A nanobody against a bacterial DUF4242 domain

An arginine stood in a loop at one edge of the modelled binding site on the target, a bacterial DUF4242 domain-containing protein. Nearby lay a histidine-rich helix and a strand with backbone available for pairing. The binder was a nanobody of 119 residues, numbered sequentially here, as is the target. All structures were computed, and every effect on binding was inferred from those models without measurement.

Target sequence: MTQRIKLIWDFRGPDAKEIAEHHAIHLQEFAIREKLSRNEIDCEFGNDSHWMACMTVSEEEMIKVRDALRPHRGVMA

Starting nanobody: QVQLVESGGGLVQPGGSLRLSCAASGSDSEIYPMGWYRQAPGEQRESVASMFFSGFPYYADSVKGRFTISRDNAKNTVALQMNSLKPEDTAVYYCHALDRGSDGIESYWGQGTQVTVSS

Here is the predicted structure of the unmutated complex.
Amino acid sequence: MTQRIKLIWDFRGPDAKEIAEHHAIHLQEFAIREKLSRNEIDCEFGNDSHWMACMTVSEEEMIKVRDALRPHRGVMA
Amino acid sequence: QVQLVESGGGLVQPGGSLRLSCAASGSDSEIYPMGWYRQAPGEQRESVASMFFSGFPYYADSVKGRFTISRDNAKNTVALQMNSLKPEDTAVYYCHALDRGSDGIESYWGQGTQVTVSS
Repeated sequence: MTQRIKLIWDFRGPDAKEIAEHHAIHLQEFAIREKLSRNEIDCEFGNDSHWMACMTVSEEEMIKVRDALRPHRGVMA
Repeated sequence: QVQLVESGGGLVQPGGSLRLSCAASGSDSEIYPMGWYRQAPGEQRESVASMFFSGFPYYADSVKGRFTISRDNAKNTVALQMNSLKPEDTAVYYCHALDRGSDGIESYWGQGTQVTVSS
């Protein structure tokens, strides 16, 4: 069974949305530079002071992203 | 708590260069991006450049090839070498860092340093 893992960066505070959106851009640049092809990147709303940047990756690519970019948490996608 | 101290701003003619520096204190000194944002009057704040501890830089399209970011992880400092400056680079430049808290990543900002590129 092929697993995909959603890696999550939790951003908190009054500028959380702005920072999460910029982090998503960093994730896209990393994926391009590292030639990752099996990923999805998005931002998710939590509440007024909590936004998430998310990168859903294959199991094959997960370790590279995790070790380089150090997400806060990961969940099964 | 993380404190960020910027230096190196100023007035420069078009085509000139400036080097910004930012030192972080109170950080755990691991692996959070440090970088630079800027805001011109009446504009939204925009990311200029940032560096992950892995050495991977990000640059806004408007500064690629002209600006170079570097980081000294041992000293928790980040620098921005700004070459070939243009009037549209005029802005307050803010150092920015992310630090991991117990329930998420927190954002920290410097006070800002003015960069003015005048014709």

At the outset, the binder's E30 formed a salt bridge with that arginine, target R70, which F53 and R100 also touched. The binder's CDR2 loop covered the target helix around H26 and F30, while CDR3 paired with the target strand at D10 and R12. Each trial altered the running best, initially this design.

Trial 1 changed F to L at position 52 and Y to F at position 58, both in CDR2. The variant showed reduced predicted binding. F52 had rested against target H23, H26 and L69, and Y58 against I25, H26 and E29. The altered binder could not be placed reliably, so neither substitution could be singled out.

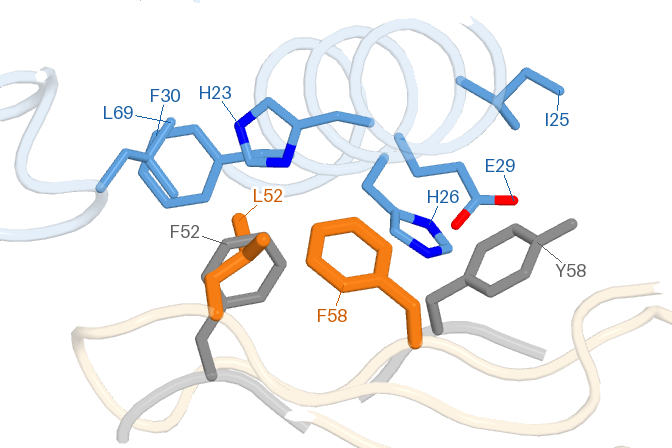
F to L at 52 and Y to F at 58 near target H23, H26, E29 and L69, with old side chains gray, new ones orange and target residues blue. Only one of the repeated predictions is pictured each time, with dashes for its possible hydrogen bonds; some don't hold up in repeat predictions, and the text doesn't count them.

Trial 2 changed F to S at position 56 in CDR2 and R to E at position 100 in CDR3. Predicted affinity was compromised. F56 had covered target F30 and R33, and R100 had hydrogen-bonded to the backbone of target R70. No dependable complex emerged, though serine offers little packing surface and glutamate cannot donate to a backbone carbonyl.

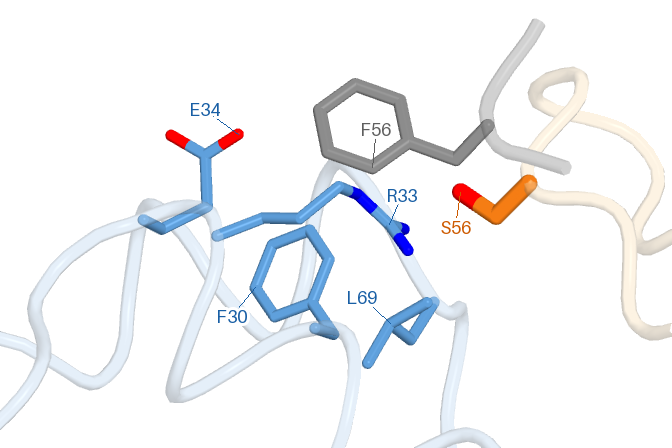
F to S at 56, near target F30, R33 and E34.

Trial 3 changed I to M at position 105 in CDR3. The variant was predicted to be a far better binder and became the running best. Methionine kept the backbone pairing with target D10 and R12 and the packing on W9 and F11, while also reaching H72. The binder's G101 gained a backbone hydrogen bond to H72, although D103 stopped packing on R12. The long, unbranched side chain probably let the loop settle more closely.

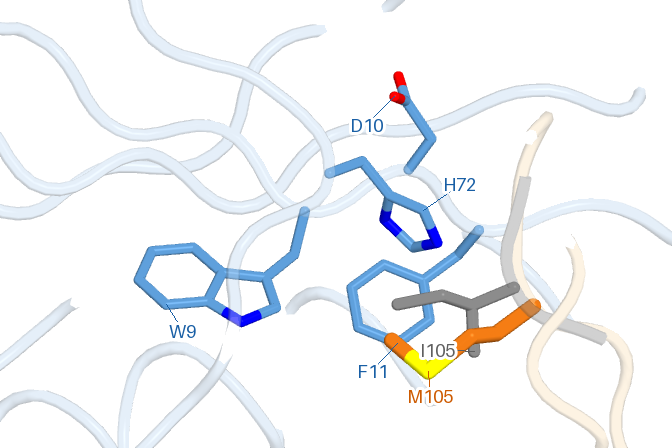
I to M at 105, near target W9, D10, F11 and H72.

Trial 4 changed P to E at position 33 in CDR1 and F to Y at position 56. Modelled affinity rose sharply, and both were carried forward. Proline had made no lasting contact, whereas glutamate hydrogen-bonded to target H26. Tyrosine stayed on target F30 and R33 but left E29. The binder's Y32 also gained a hydrogen bond to W9 and packing on H23, perhaps because removing the adjacent proline freed the loop. The credit could not be divided.

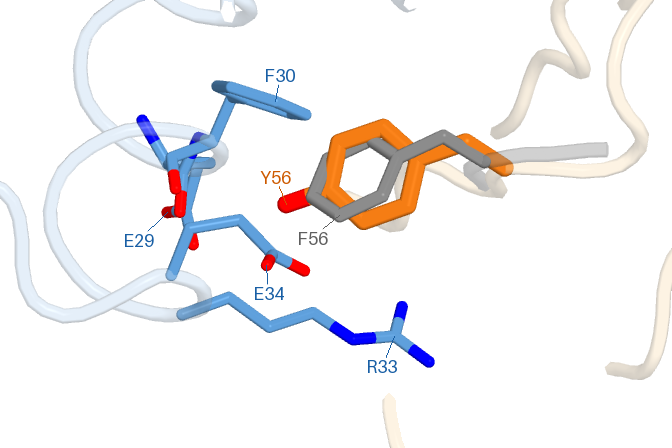
F to Y at 56, near target E29, F30, R33 and E34.

Trial 5 changed F to M at position 52 and L to F at position 98 in CDR3. The computed outcome was strongly negative for binding. Methionine retained target H26 and L69 but lost H23, while phenylalanine touched the same F11 and I19 as leucine had. The binder's R100 stopped packing on R70. Crowding at 98 was possible, but the contacts did not explain so large a fall.

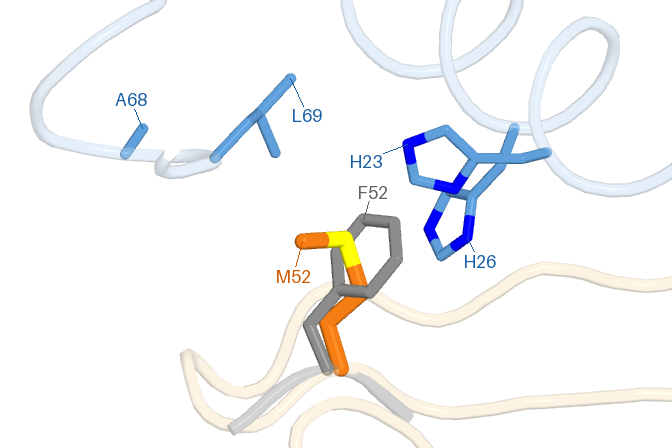
F to M at 52, near target H23, H26 and L69.

Trial 6 changed F to E at position 53 in CDR2 and R to Y at position 100. The binder's predicted hold was much weaker. Glutamate added a salt bridge to target R70, but tyrosine only grazed that residue, giving up arginine's hydrogen bonds to the backbone of R70 and P71. The bond from binder G101 to H72 also disappeared. The new charge pair apparently could not replace this backbone recognition.

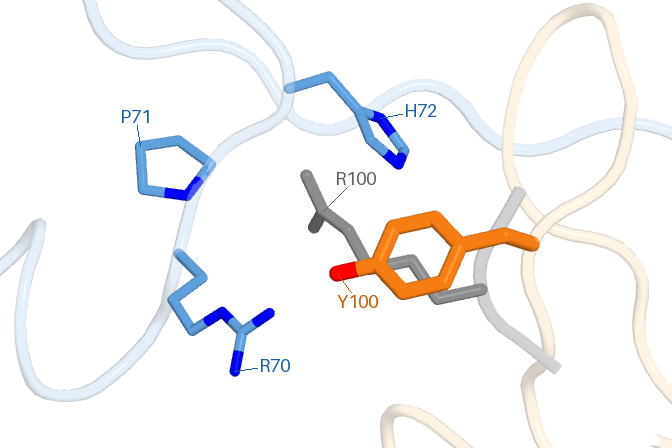
R to Y at 100, near target R70, P71 and H72.

Trial 7 changed Y to F at position 58 and E to L at position 106 in CDR3. The variant showed improved predicted binding and became the running best. The ring at 58 kept target H26 and E29 and exchanged I25 for R33. Leucine packed on target R12, which glutamate had scarcely reached, plausibly using the arginine's hydrocarbon stem. The gain came despite the loss of a salt bridge between binder K64 and target E29, although binder D61 also ceased to lie near that like charge.

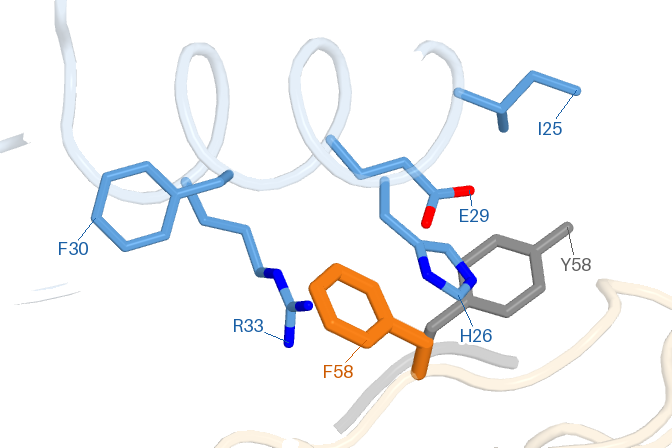
Y to F at 58, near target I25, H26, E29 and R33.

Trial 8 changed F to S at position 58 and R to Y at position 100. Predicted affinity was compromised. Serine touched target H26 and hydrogen-bonded to E29 but lost the ring's packing on E29 and R33. Tyrosine again forfeited the bonds to the backbone of target R70 and P71, and binder G101 again released H72. This repetition cast suspicion on position 100 without clearing 58.

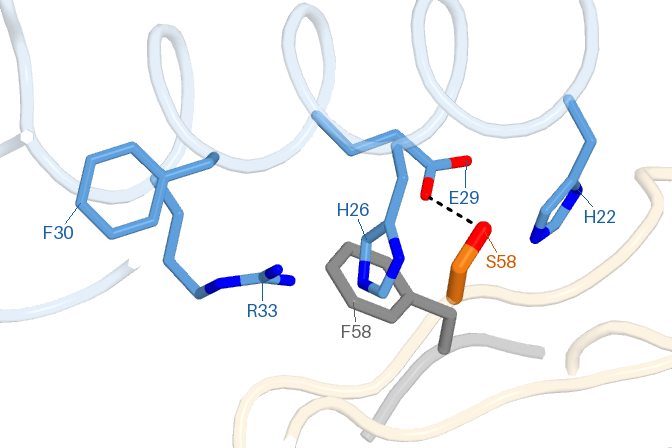
F to S at 58, near target H26, E29 and R33.

Trial 9 changed L to V at position 98 and S to T at position 102, both in CDR3. The variant was predicted to bind about as well as the running best and was not kept. Valine only brushed target F11 and I19, where leucine had packed on I19. Threonine, like serine, hardly reached H72. Close packing at 98 therefore seemed dispensable.

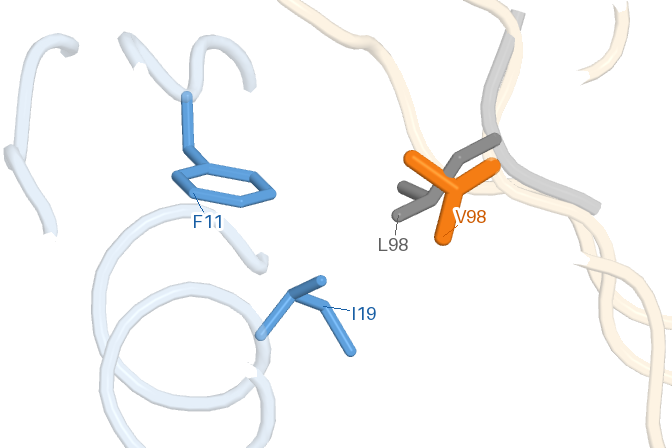
L to V at 98, near target F11 and I19.

Trial 10 changed G to T at position 101 in CDR3. Modelled affinity was neither appreciably raised nor lowered, and glycine stayed. The hydrogen bond to target H72 persisted, and binder Y56 gained one to R33. Because position 101 bonded through its backbone, the added side chain probably had little to contribute.

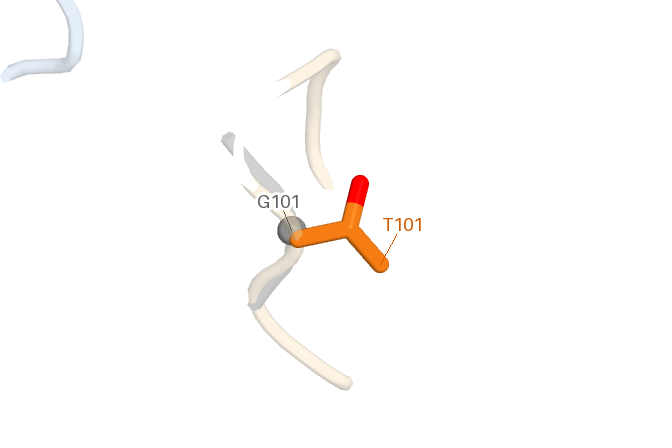
G to T at 101, with no target residue close enough to be drawn.

Trial 11 changed F to H at position 52 and D to Q at position 103 in CDR3. The computed outcome was flat for binding, and neither was retained. Histidine kept target L69 but lost H23, and glutamine preserved the backbone hydrogen bond to R12. Contact between position 52 and H23 thus appeared unnecessary, as did a negative charge at 103.

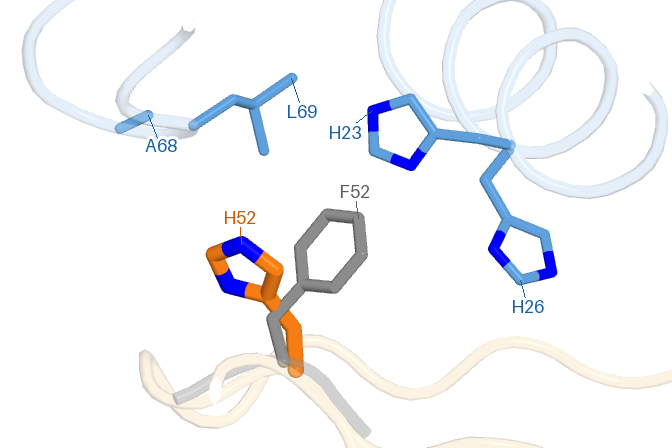
F to H at 52, near target H23, H26 and L69.

Trial 12 changed M to L at position 105 and L to I at position 106. The binder's predicted hold was weaker. Leucine maintained the strand pairing and the contact with target F11 but missed H72, while isoleucine withdrew from R12. The binder's R100 lost its packing on R70 and its bond to P71, and G101 its bond to H72. Small changes in shape seemed to unsettle much of CDR3.

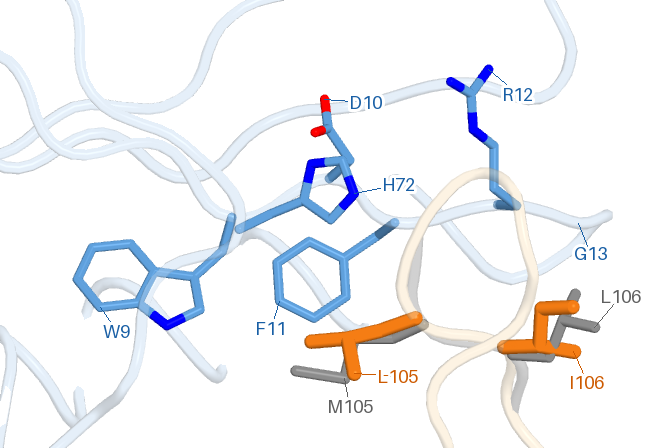
M to L at 105 and L to I at 106, near target F11, R12 and H72.

Trial 13 changed F to Y at position 53 and Y to F at position 56. The variant showed reduced predicted binding. Y53 made no consistent contact, whereas phenylalanine had lain against target R70. F56 still covered F30 and R33 but lacked the hydroxyl that, in the running best, now bonded to target E34. Either loss could have mattered.

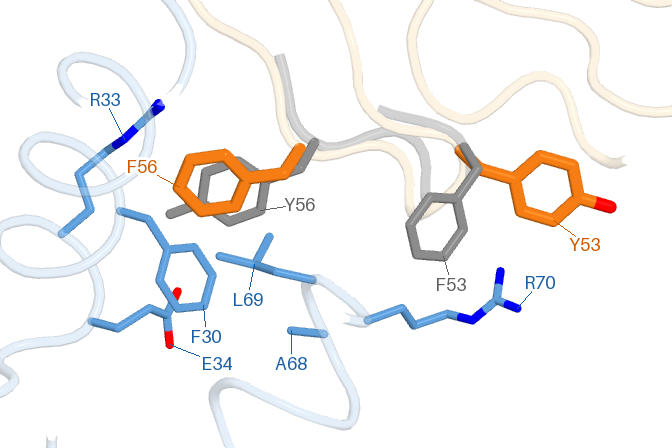
F to Y at 53 and Y to F at 56, near target F30, R33, E34 and R70.

Trial 14 changed Y to P at position 56 and G to P at position 104 in CDR3. Predicted affinity was severely compromised. P56 retained target R33 but lost F30 and E34. P104 packed on target D10, F11 and R12, more than glycine had, yet the binder's E33, F53 and G101 lost their contacts with H26, R70 and H72, respectively. Proline's rigidity may have distorted either loop.

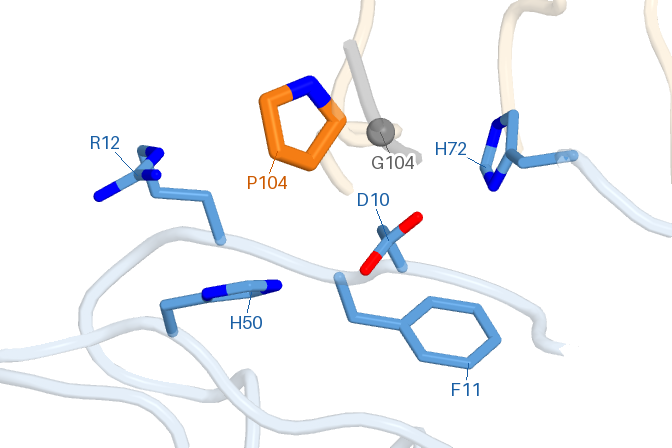
G to P at 104, near target D10, F11, R12 and H72.

Trial 15 changed F to L at position 52 and F to W at position 53. The variant was predicted to be a better binder and became the running best. Leucine gave up packing on target H23 and L69, only skimming A68 and L69. Tryptophan spanned L69 as well as R70, and binder Y56 gained a hydrogen bond to R33. The broad indole probably took over the cover of L69. Both substitutions of trial 1 had now been accepted in other company.

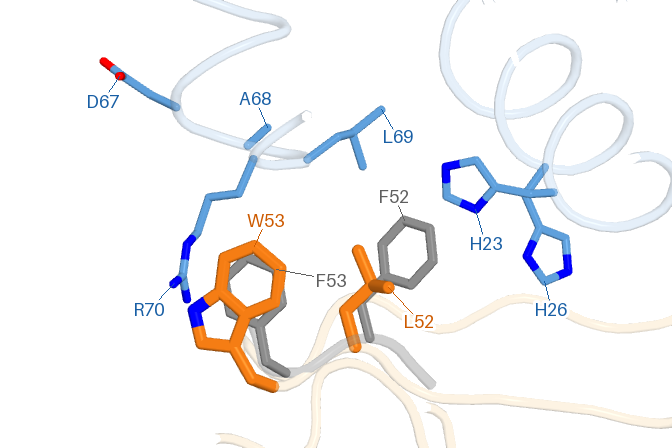
F to L at 52 and F to W at 53, near target A68, L69 and R70.

Trial 16 changed F to T at position 58 and M to I at position 105. Modelled affinity fell steeply. Threonine packed on and hydrogen-bonded to target H26 but left E29. Isoleucine kept methionine's contacts, including H72, so touching H72 was probably not the whole of methionine's advantage. Elsewhere, the binder's S47 lost its packing on H22, Y56 its bond to R33, and R100 its packing on R70.

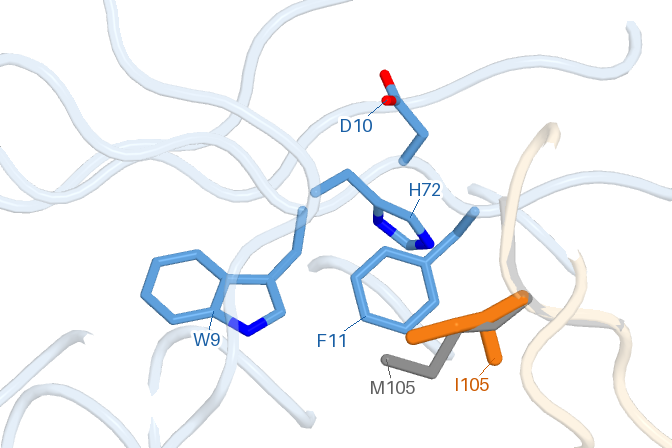
M to I at 105, near target D10, F11 and H72.

Trial 17 changed R to L at position 100 and G to L at position 104. The computed outcome was negative for binding. L100 abandoned target R70 and P71 and merely grazed H72, with no net benefit from removing a positive charge beside R70. L104 packed on R12, but the backbone bonds from binder D103 and M105 to R12, and from G101 to H72, were lost. Bulk at 104 may have disturbed the strand pairing.

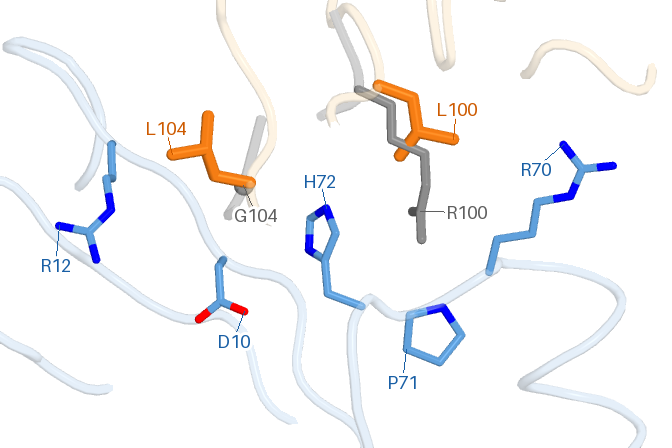
R to L at 100 and G to L at 104, near target R12, R70, P71 and H72.

The best design overall came from trial 15 and carried the substitutions E33, L52, W53, Y56, F58, M105 and L106. Its interface was modelled with confidence, and its predicted binding far exceeded that of the start.

Final nanobody: QVQLVESGGGLVQPGGSLRLSCAASGSDSEIYEMGWYRQAPGEQRESVASMLWSGYPFYADSVKGRFTISRDNAKNTVALQMNSLKPEDTAVYYCHALDRGSDGMLSYWGQGTQVTVSS

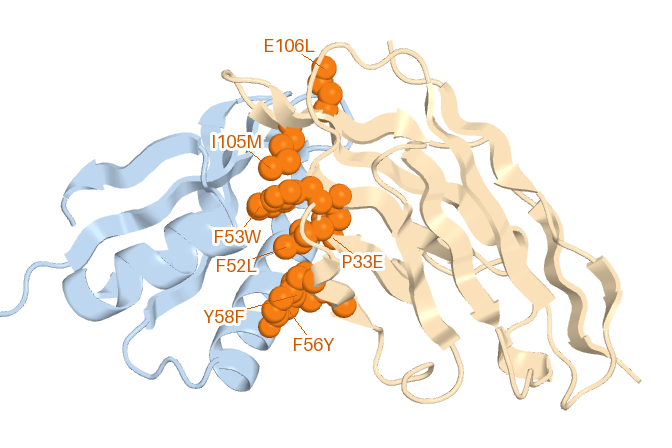
The whole final complex, with the target pale blue, the binder pale orange and the side chains that differ from the start as orange spheres.

Along the target strand, the predictions favored backbone pairing with D10 and R12, methionine at binder position 105 against F11 and H72, and leucine at 106 on R12. Only methionine's benefit was isolated. Around target R70, they favored a broad ring at 53 and arginine at 100, whose backbone hydrogen bonds apparently outweighed the like charge nearby. On the helix, they favored glutamate at 33 for target H26, tyrosine at 56 for F30, R33 and E34, and phenylalanine at 58 over H26 and E29. Binder positions 52 and 101 to 103 allowed some variation, and 98 tolerated valine.

The changes to avoid, though mostly tested in pairs, were replacing R100, putting small side chains at 56 or 58, branching the side chain at 105, and exchanging G104 for proline or leucine. In these models, an added salt bridge or patch of packing did not pay when the backbone hydrogen bonds of CDR3 were lost alongside it.